# Nanobody edits against a Gryllus longicercus chemosensory protein

Target, chemosensory protein from Gryllus longicercus (possibly one domain): MKTLVFLCLAVATVMAVEKYPDQWDNYPIDDVLKNDRILVVYIKCSLQDTPCSNKEAERLRQYLPEAIRTGCERCTDKQKELARYVIRFLREHKPQEWASIVSKYDPTGELRAKYEHFLKA

Starting nanobody, numbered sequentially along the chain: QVQLVESGGGSVQPGESLRLSCQASGRSIDDFEVAWYRQAPGKQRELVARIKFYGSLEYGDSAWGRFTISRDNTRNTVYLQMTSLNVEDTAVYYCNGEVLSDDRPLVLVDYWGRGTQVTVSS

Backbone model:
């Protein structure tokens, strides 16, 4: 019931995009990025096909396919800036892991122009 | 509740092999960074082998090409295969598991087993 009603409302509101929860807007992302052992857990969770036991990493894993496919359309402005910061960090400091993420979520390379455009904004 | 339980210790003669097991309960072993440590009488605890979060392996000097760490997710268990054992390998072997907390963000939590005795004597 609630899932069907949600989908109907999204269509009925003529592409009004409901944003991801704003509790992520002020996430202390540097505490993750500057702690390699924690960062690796989040990356590993993002690359696996099964649920992760850490709740925050699992939420990220659940959001990633849609966020990547849509170019972060459902992200708040703060979430978009966090995503840009993370992607730039990964490309510079974790290039092999970044390549693995790209391979998993954009195996054909069709989304490259979209995320390069996202990064310039 | 999370537990790590070691097994497989015992008495062997020099040159023989043993396989130690560390079985996790409460969470998937795949979520842990798992390590084997050992402590001989009168010595400090030292690293033997580790499987890091992403699966890369680290070996302590004591393992020096003789020991192999591995993980079996279907049995929720990490193994330490020990070969070419000698008297200096006599120690209590401990399993340590470190995992990202499931309810406190950005906190790594350590778990320790009670240890299993390995004795190598001629």
């Amino acid at each position: 019931m609630k899932t069907l009603v949600f989908l109907c409302l999204a269509v009925a509101t003529v592409m009004a995009v409901e944003k991801y929860p704003d509790q992520w807007d002020n996430y202390p992302i540097d505490d993750v990025l500057k702690n390699d052992r924690i960062l690796v857990v989040y990356i590993k969770c993002s690359l696996q096909d099964t649920p992760c036991s850490n709740k925050e990493a699992e939420r990220l894993r659940q959001y990633l396919p849609e966020a990547i496919r849509t170019g972060c359309e459902r992200c708040t402005d703060k979430q978009k800036e966090l995503a840009r910061y993370v992607i730039r960090f990964l490309r510079e400091h974790k290039p092999q892991e970044w390549a693995s993420i790209v391979s998993k979520y954009d195996p054909t390379g069709e989304l490259r122009a979209k995320y390069e455009h996202f990064l310039k904004a | 509740q999370v537990q790590l339980v070691e097994s497989g210790g015992g008495s062997v003669q020099p040159g023989e092999s043993l396989r130690l097991s560390c079985q996790a309960s409460g969470r998937s072993i795949d979520d842990f960074e798992v390590a084997w440590y050992r402590q001989a009488p009168g010595k400090q605890r030292e690293l033997v082998a580790r499987i890091k979060f992403y699966g890369s392996l680290e070996y302590g000097d004591s393992a020096w090409g003789r020991f192999t760490i591995s993980r079996d997710n279907t049995r929720n268990t990490v193994y330490l295969q020990m070969t070419s054992l000698n008297v200096e390998d006599t120690a209590v072997y401990y399993c340590n598991g470190e995992v990202l907390s499931d309810d406190r963000p950005l906190v790594l939590v350590d778990y320790w087993g009670r240890g299993t005795q390995v004795t190598v004597s001629s």

All structures and binding effects here are computed estimates that await experimental confirmation.

## Round 1

The binder's Phe53 goes to Val and Leu100 to Met. Phe53, in CDR2, rests on target Arg37 and Val41, while Leu100, in CDR3, lies against target Val41, Tyr42 and Asn54. After these edits, the binder is predicted to bind much more loosely.

No reliable pose emerges. A smaller ringless residue and a more flexible one may fit this largely nonpolar patch poorly, though their effects cannot be separated. The starting sequence remains the working design.

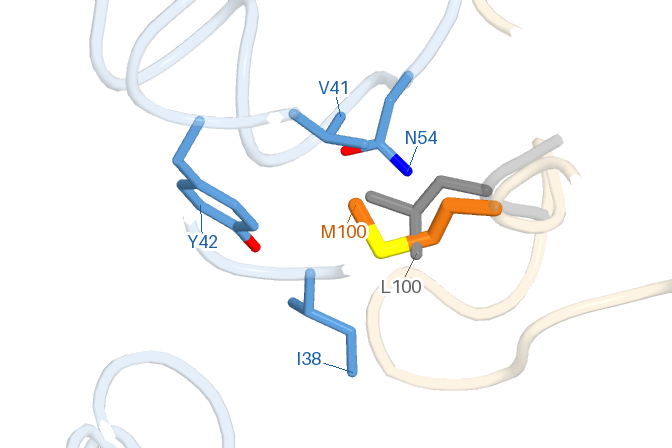
Leu100 to Met near target Ile38, Val41, Tyr42 and Asn54, with the old side chain gray, the new one orange and target residues blue. Dashes in these pictures mark polar contacts in a single prediction; the text follows the consensus of the predictions, so the two can differ.

## Round 2

In CDR1, Asp30 goes to Glu and Asp31 to Arg. Asp30 has a salt bridge and a backbone hydrogen bond with target Lys44, and the binder's Asp31 hydrogen-bonds to target Ser53. Against the working design, the pair logs as far worse in predicted binding.

The binder's placement is uncertain. Lengthening one acid and reversing the other's charge could upset these short polar links. Neither edit is kept.

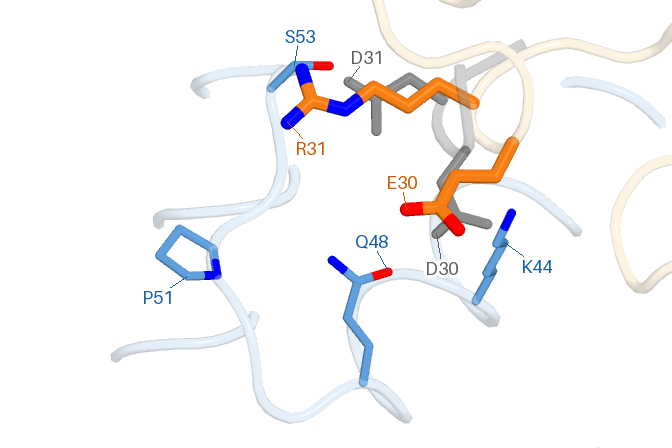
Asp30 to Glu and Asp31 to Arg, with target Lys44, Gln48, Pro51 and Ser53.

## Round 3

Leu108 goes to Glu. This CDR3 leucine sits against target Arg37 and Ile38. With this edit, predicted binding weakens sharply.

The model finds no dependable arrangement. Glutamate might pair with Arg37, but it also brings a charge against Ile38, where a hydrocarbon side chain probably fits better. Leu108 stays.

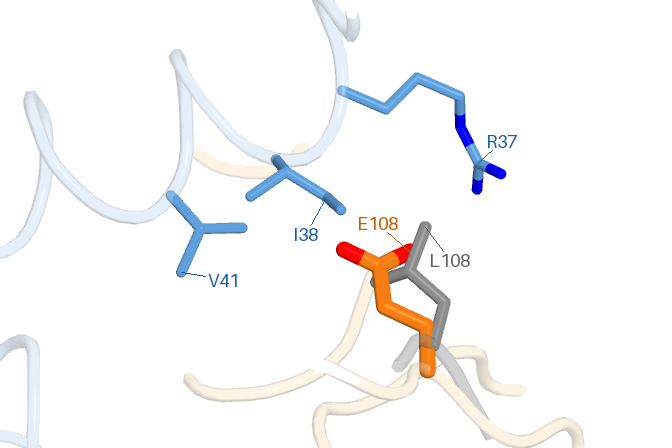
Leu108 to Glu, laid onto the earlier pose, with target Arg37, Ile38 and Val41.

## Round 4

Asp30 goes to Asn and Leu108 to Glu, changing the binder's partners for target Lys44 and for target Arg37 and Ile38, respectively. The prediction: a much worse binder.

Again the pose is unresolved. Asparagine cannot form the salt bridge, but Glu108 alone already causes a large decline, so this says little about position 30. Both edits are dropped.

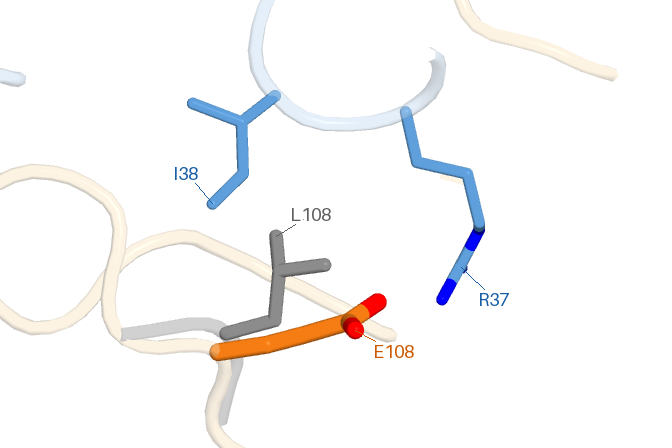
Leu108 to Glu, laid onto the earlier pose, with target Arg37 and Ile38.

## Round 5

Glu33 goes to Lys and Phe53 to Tyr. Glu33, in CDR1, forms a salt bridge with target Arg37, and Phe53 covers that arginine and target Val41. After these edits, the binder is expected to hold the target more loosely than the working design does.

No trustworthy complex is available. Lysine would face a like charge and tyrosine adds a hydroxyl to a packing surface, so either could contribute. Neither carries forward.

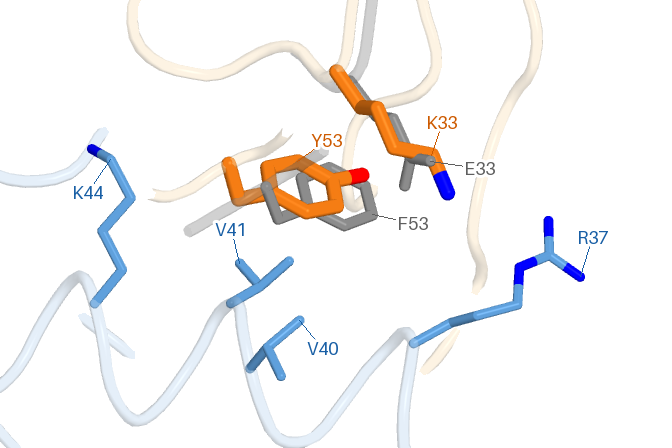
Glu33 to Lys and Phe53 to Tyr, with target Arg37, Val40, Val41 and Lys44.

## Round 6

One change is made to the binder: Leu100 to Asn, at the contact with target Val41, Tyr42 and Asn54. The computed outcome for binding is a steep decline.

The variant has no well-defined pose. Asparagine is close to leucine in shape but polar, suggesting that this site needs a nonpolar surface. The edit is discarded.

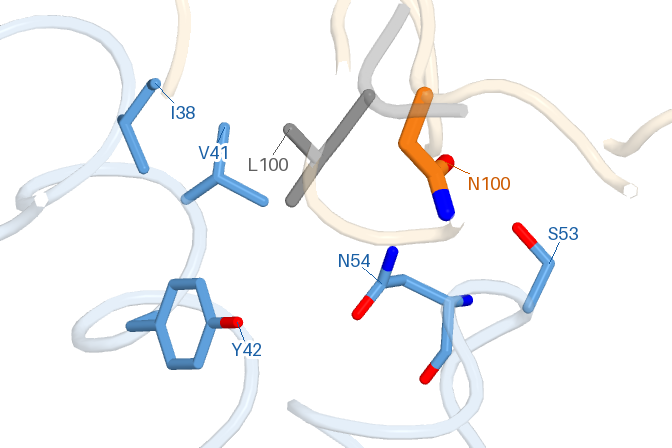
Leu100 to Asn, laid onto the earlier pose, with target Ile38, Val41, Tyr42, Ser53 and Asn54.

## Round 7

Phe53 goes to Gln, replacing the ring that lies on target Arg37 and Val41. After this edit, the binder is predicted to bind more loosely.

The new contacts cannot be read with confidence. A flexible amide probably covers the valine and the flank of the arginine less well than a flat ring. Phe53 is retained.

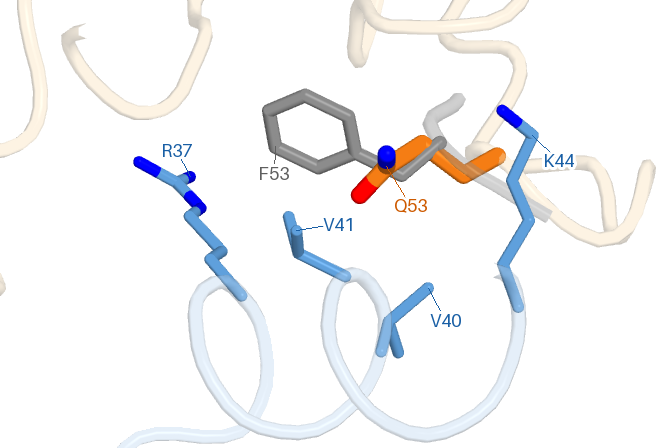
Phe53 to Gln, with target Arg37, Val40, Val41 and Lys44.

## Round 8

Leu100 goes to Ile, again beside target Val41, Tyr42 and Asn54. Against the working design, the edit logs as worse in predicted binding.

Its docking is uncertain too. Isoleucine is as large and as nonpolar as leucine but branches nearer the backbone, so shape seems to matter as well as polarity. Leucine stays.

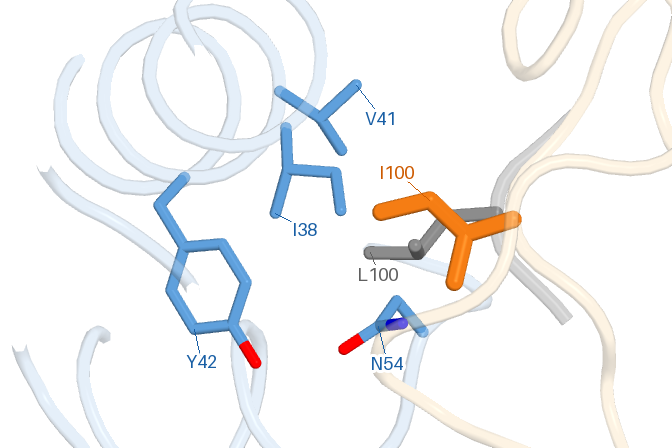
Leu100 to Ile, with target Ile38, Val41, Tyr42 and Asn54.

## Round 9

In CDR3, Glu98 goes to Thr and Leu106 to Pro. Glu98 makes a salt bridge with target Arg37, and Leu106 touches target Asp31, Val32 and Ile38. With these edits, predicted binding improves greatly.

Thr98 only grazes Arg37, while Pro106 keeps the contacts with Val32 and Ile38. The binder's Phe53 now reaches target Val40, and Leu100 gains a backbone hydrogen bond to target Asn54, although binder Arg50 comes close to the like-charged Arg37. Proline may stiffen the loop in a useful shape, but neither edit is tested alone. This becomes the working design.

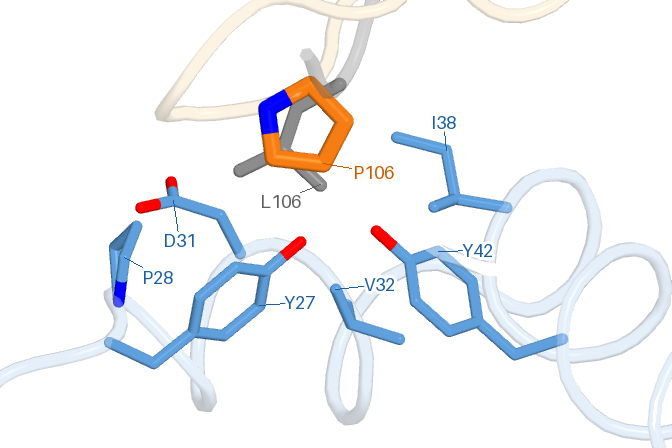
Leu106 to Pro, with target Tyr27, Pro28, Asp31, Val32, Ile38 and Tyr42.

## Round 10

The binder's Asp31 goes to Ile and Ser101 to Leu. Asp31 hydrogen-bonds to target Ser53, and Ser101, in CDR3, has a backbone hydrogen bond with target Asn54. The prediction: a worse binder.

Both new residues make only faint contact with those partners. Leu100 also loses target Tyr42 and its hydrogen bond to Asn54. Thr98 settles against target Arg37 and Asp102 against Asn54, but this packing apparently cannot replace the lost hydrogen bonds. The working design stands.

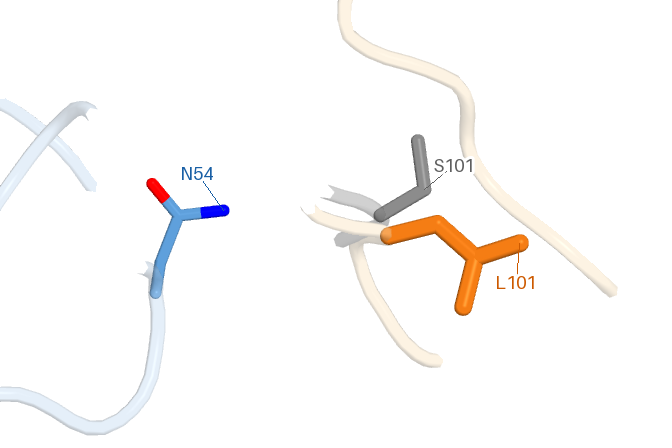
Ser101 to Leu, with target Asn54.

## Round 11

Asp102 goes to Glu and Pro106 to Thr, both in CDR3. Asp102 hydrogen-bonds to target Asn54 and to the backbone of target Lys55, which it also lies against. Pro106 rests on target Val32 and Ile38. After these edits, the binder is expected to hold the target more tightly than the working design does.

Glu102 contacts target Ser53 and bonds backbone to backbone with Lys55, while Thr106 meets target Asp31. Binder Asp103 gains a salt bridge to Lys55, and Arg104 and Pro105 gain backbone hydrogen bonds to target Asn54 and Tyr42. Arg50 no longer crowds target Arg37. Hydrogen bonds from Leu100 to Asn54 and from Arg104 to target Gln23 disappear. The gain plausibly comes from the loop reseating as a whole, and both edits carry forward.

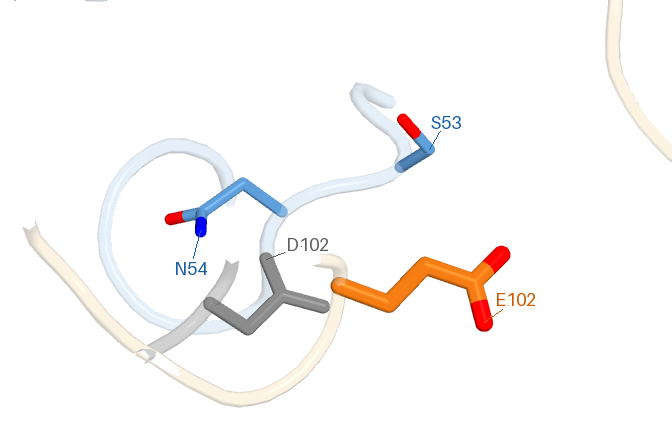
Asp102 to Glu, with the old binder laid onto the new pose, beside target Ser53 and Asn54.

## Round 12

Two changes are made to the binder: Glu33 to Tyr and Ser101 to Tyr. The old residues supply a salt bridge to target Arg37 and a backbone hydrogen bond to target Asn54. The computed outcome for binding is a large decline.

Tyr101 preserves its backbone bond, but Tyr33 lies on target Val40 with no salt bridge. Phe53 shifts from Arg37 toward target Lys44, and binder Tyr54 loses target Ile43. Binder Asp110 now pairs with Arg37, apparently without compensating. Disruption around that arginine is a likely cause, though Tyr101 may contribute. Both edits are dropped.

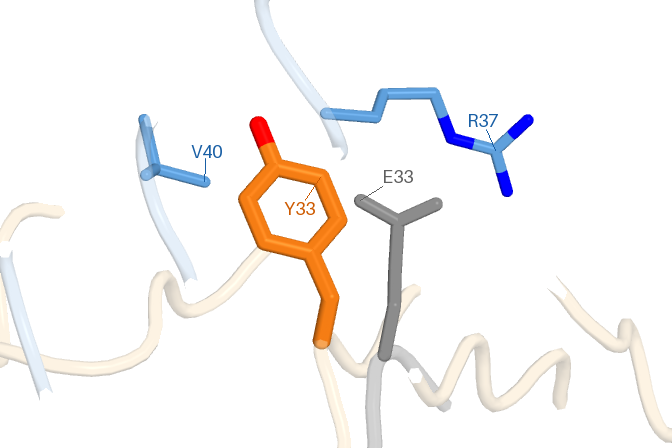
Glu33 to Tyr, with target Arg37 and Val40.

## Round 13

Tyr54 goes to Asp. This CDR2 ring spreads over target Val40, Ile43, Lys44 and Glu97. After this edit, the binder is predicted to bind more tightly.

Asp54 merely brushes Val40, so the contacts do not explain the gain. A negative charge near Lys44 could help, but no salt bridge appears. Asp54 joins the working design.

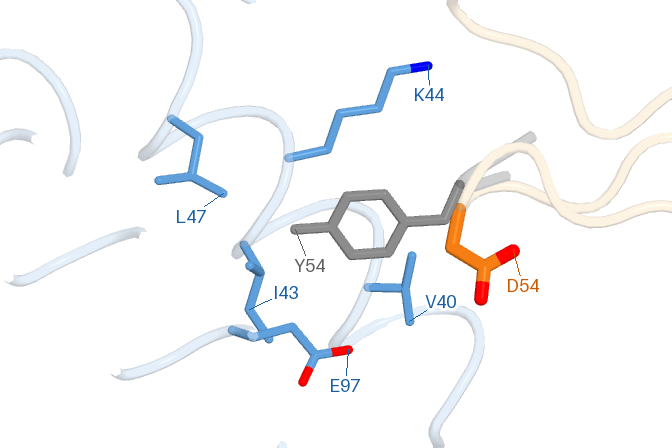
Tyr54 to Asp, with target Val40, Ile43, Lys44, Leu47 and Glu97.

## Round 14

Phe53 goes to Leu and Thr106 to Leu. Phe53 covers target Arg37, Val40 and Val41, and Thr106 touches target Asp31. Against the working design, the pair logs as far worse in predicted binding.

Leu53 loses Val40, which binder Asp54 now contacts. Leu106 adds target Ile38 and Tyr42, just as Leu100 loses both, and Arg104 loses its backbone bond to target Asn54. The bulkier residue at 106 may displace Leu100, though the missing ring could matter too. Neither edit is kept.

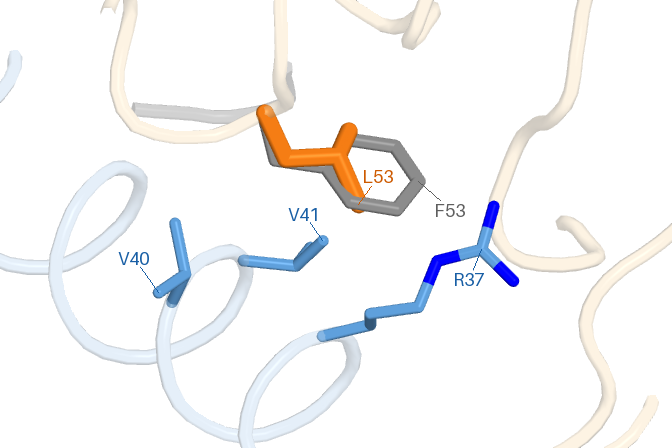
Phe53 to Leu, with target Arg37, Val40 and Val41.

## Round 15

Phe53 goes to Tyr, this time alone, over target Arg37, Val40 and Val41. With this edit, predicted binding weakens.

Tyr53 touches the same residues, so the contacts leave the loss unexplained. The hydroxyl may be costly to bury here. Phe53 stays.

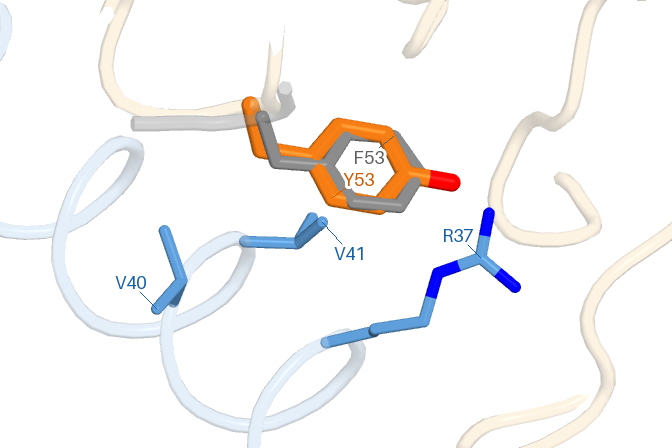
Phe53 to Tyr, with target Arg37, Val40 and Val41.

## What the predictions favor

The best design comes from round 13 and carries Tyr54 to Asp, Glu98 to Thr, Asp102 to Glu and Leu106 to Thr. It has a confidently modelled interface and is predicted to bind far better than the start.

Final sequence: QVQLVESGGGSVQPGESLRLSCQASGRSIDDFEVAWYRQAPGKQRELVARIKFDGSLEYGDSAWGRFTISRDNTRNTVYLQMTSLNVEDTAVYYCNGTVLSEDRPTVLVDYWGRGTQVTVSS

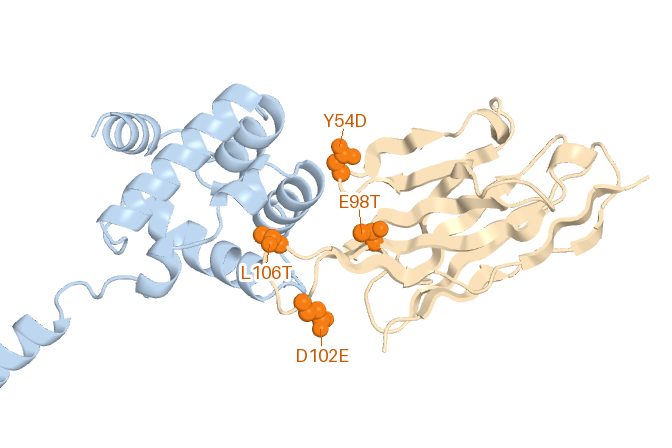
The final complex, with the target pale blue, the binder pale orange and side chains that differ from the start as orange spheres.

The predictions favor nonpolar cover for the target's helical stretch from Arg37 to Tyr42, supplied by binder Phe53, Leu100 and Leu108. Phenylalanine at 53 beats both glutamine and tyrosine, and leucine at 100 beats both asparagine and isoleucine.

Around that core, they favor keeping the binder's acids: Asp30 at target Lys44, Asp31 at target Ser53, Glu33 at target Arg37 and Asp103 at target Lys55. The first three are only ever changed alongside other edits, so their individual worth is uncertain. Binder Thr98 ends up hydrogen-bonded to Arg37, and a glutamate there is dispensable. CDR3 does best in the models when Ser101, Glu102, Arg104 and Pro105 can make backbone hydrogen bonds with target Asn54, Lys55 and Tyr42.

The models favor the small Asp over Tyr at binder position 54 and, less certainly, a compact residue at 106. They argue against polar replacements at 53, 100 or 108, against giving up the acids in CDR1, and against bulk that disturbs the seating of Leu100.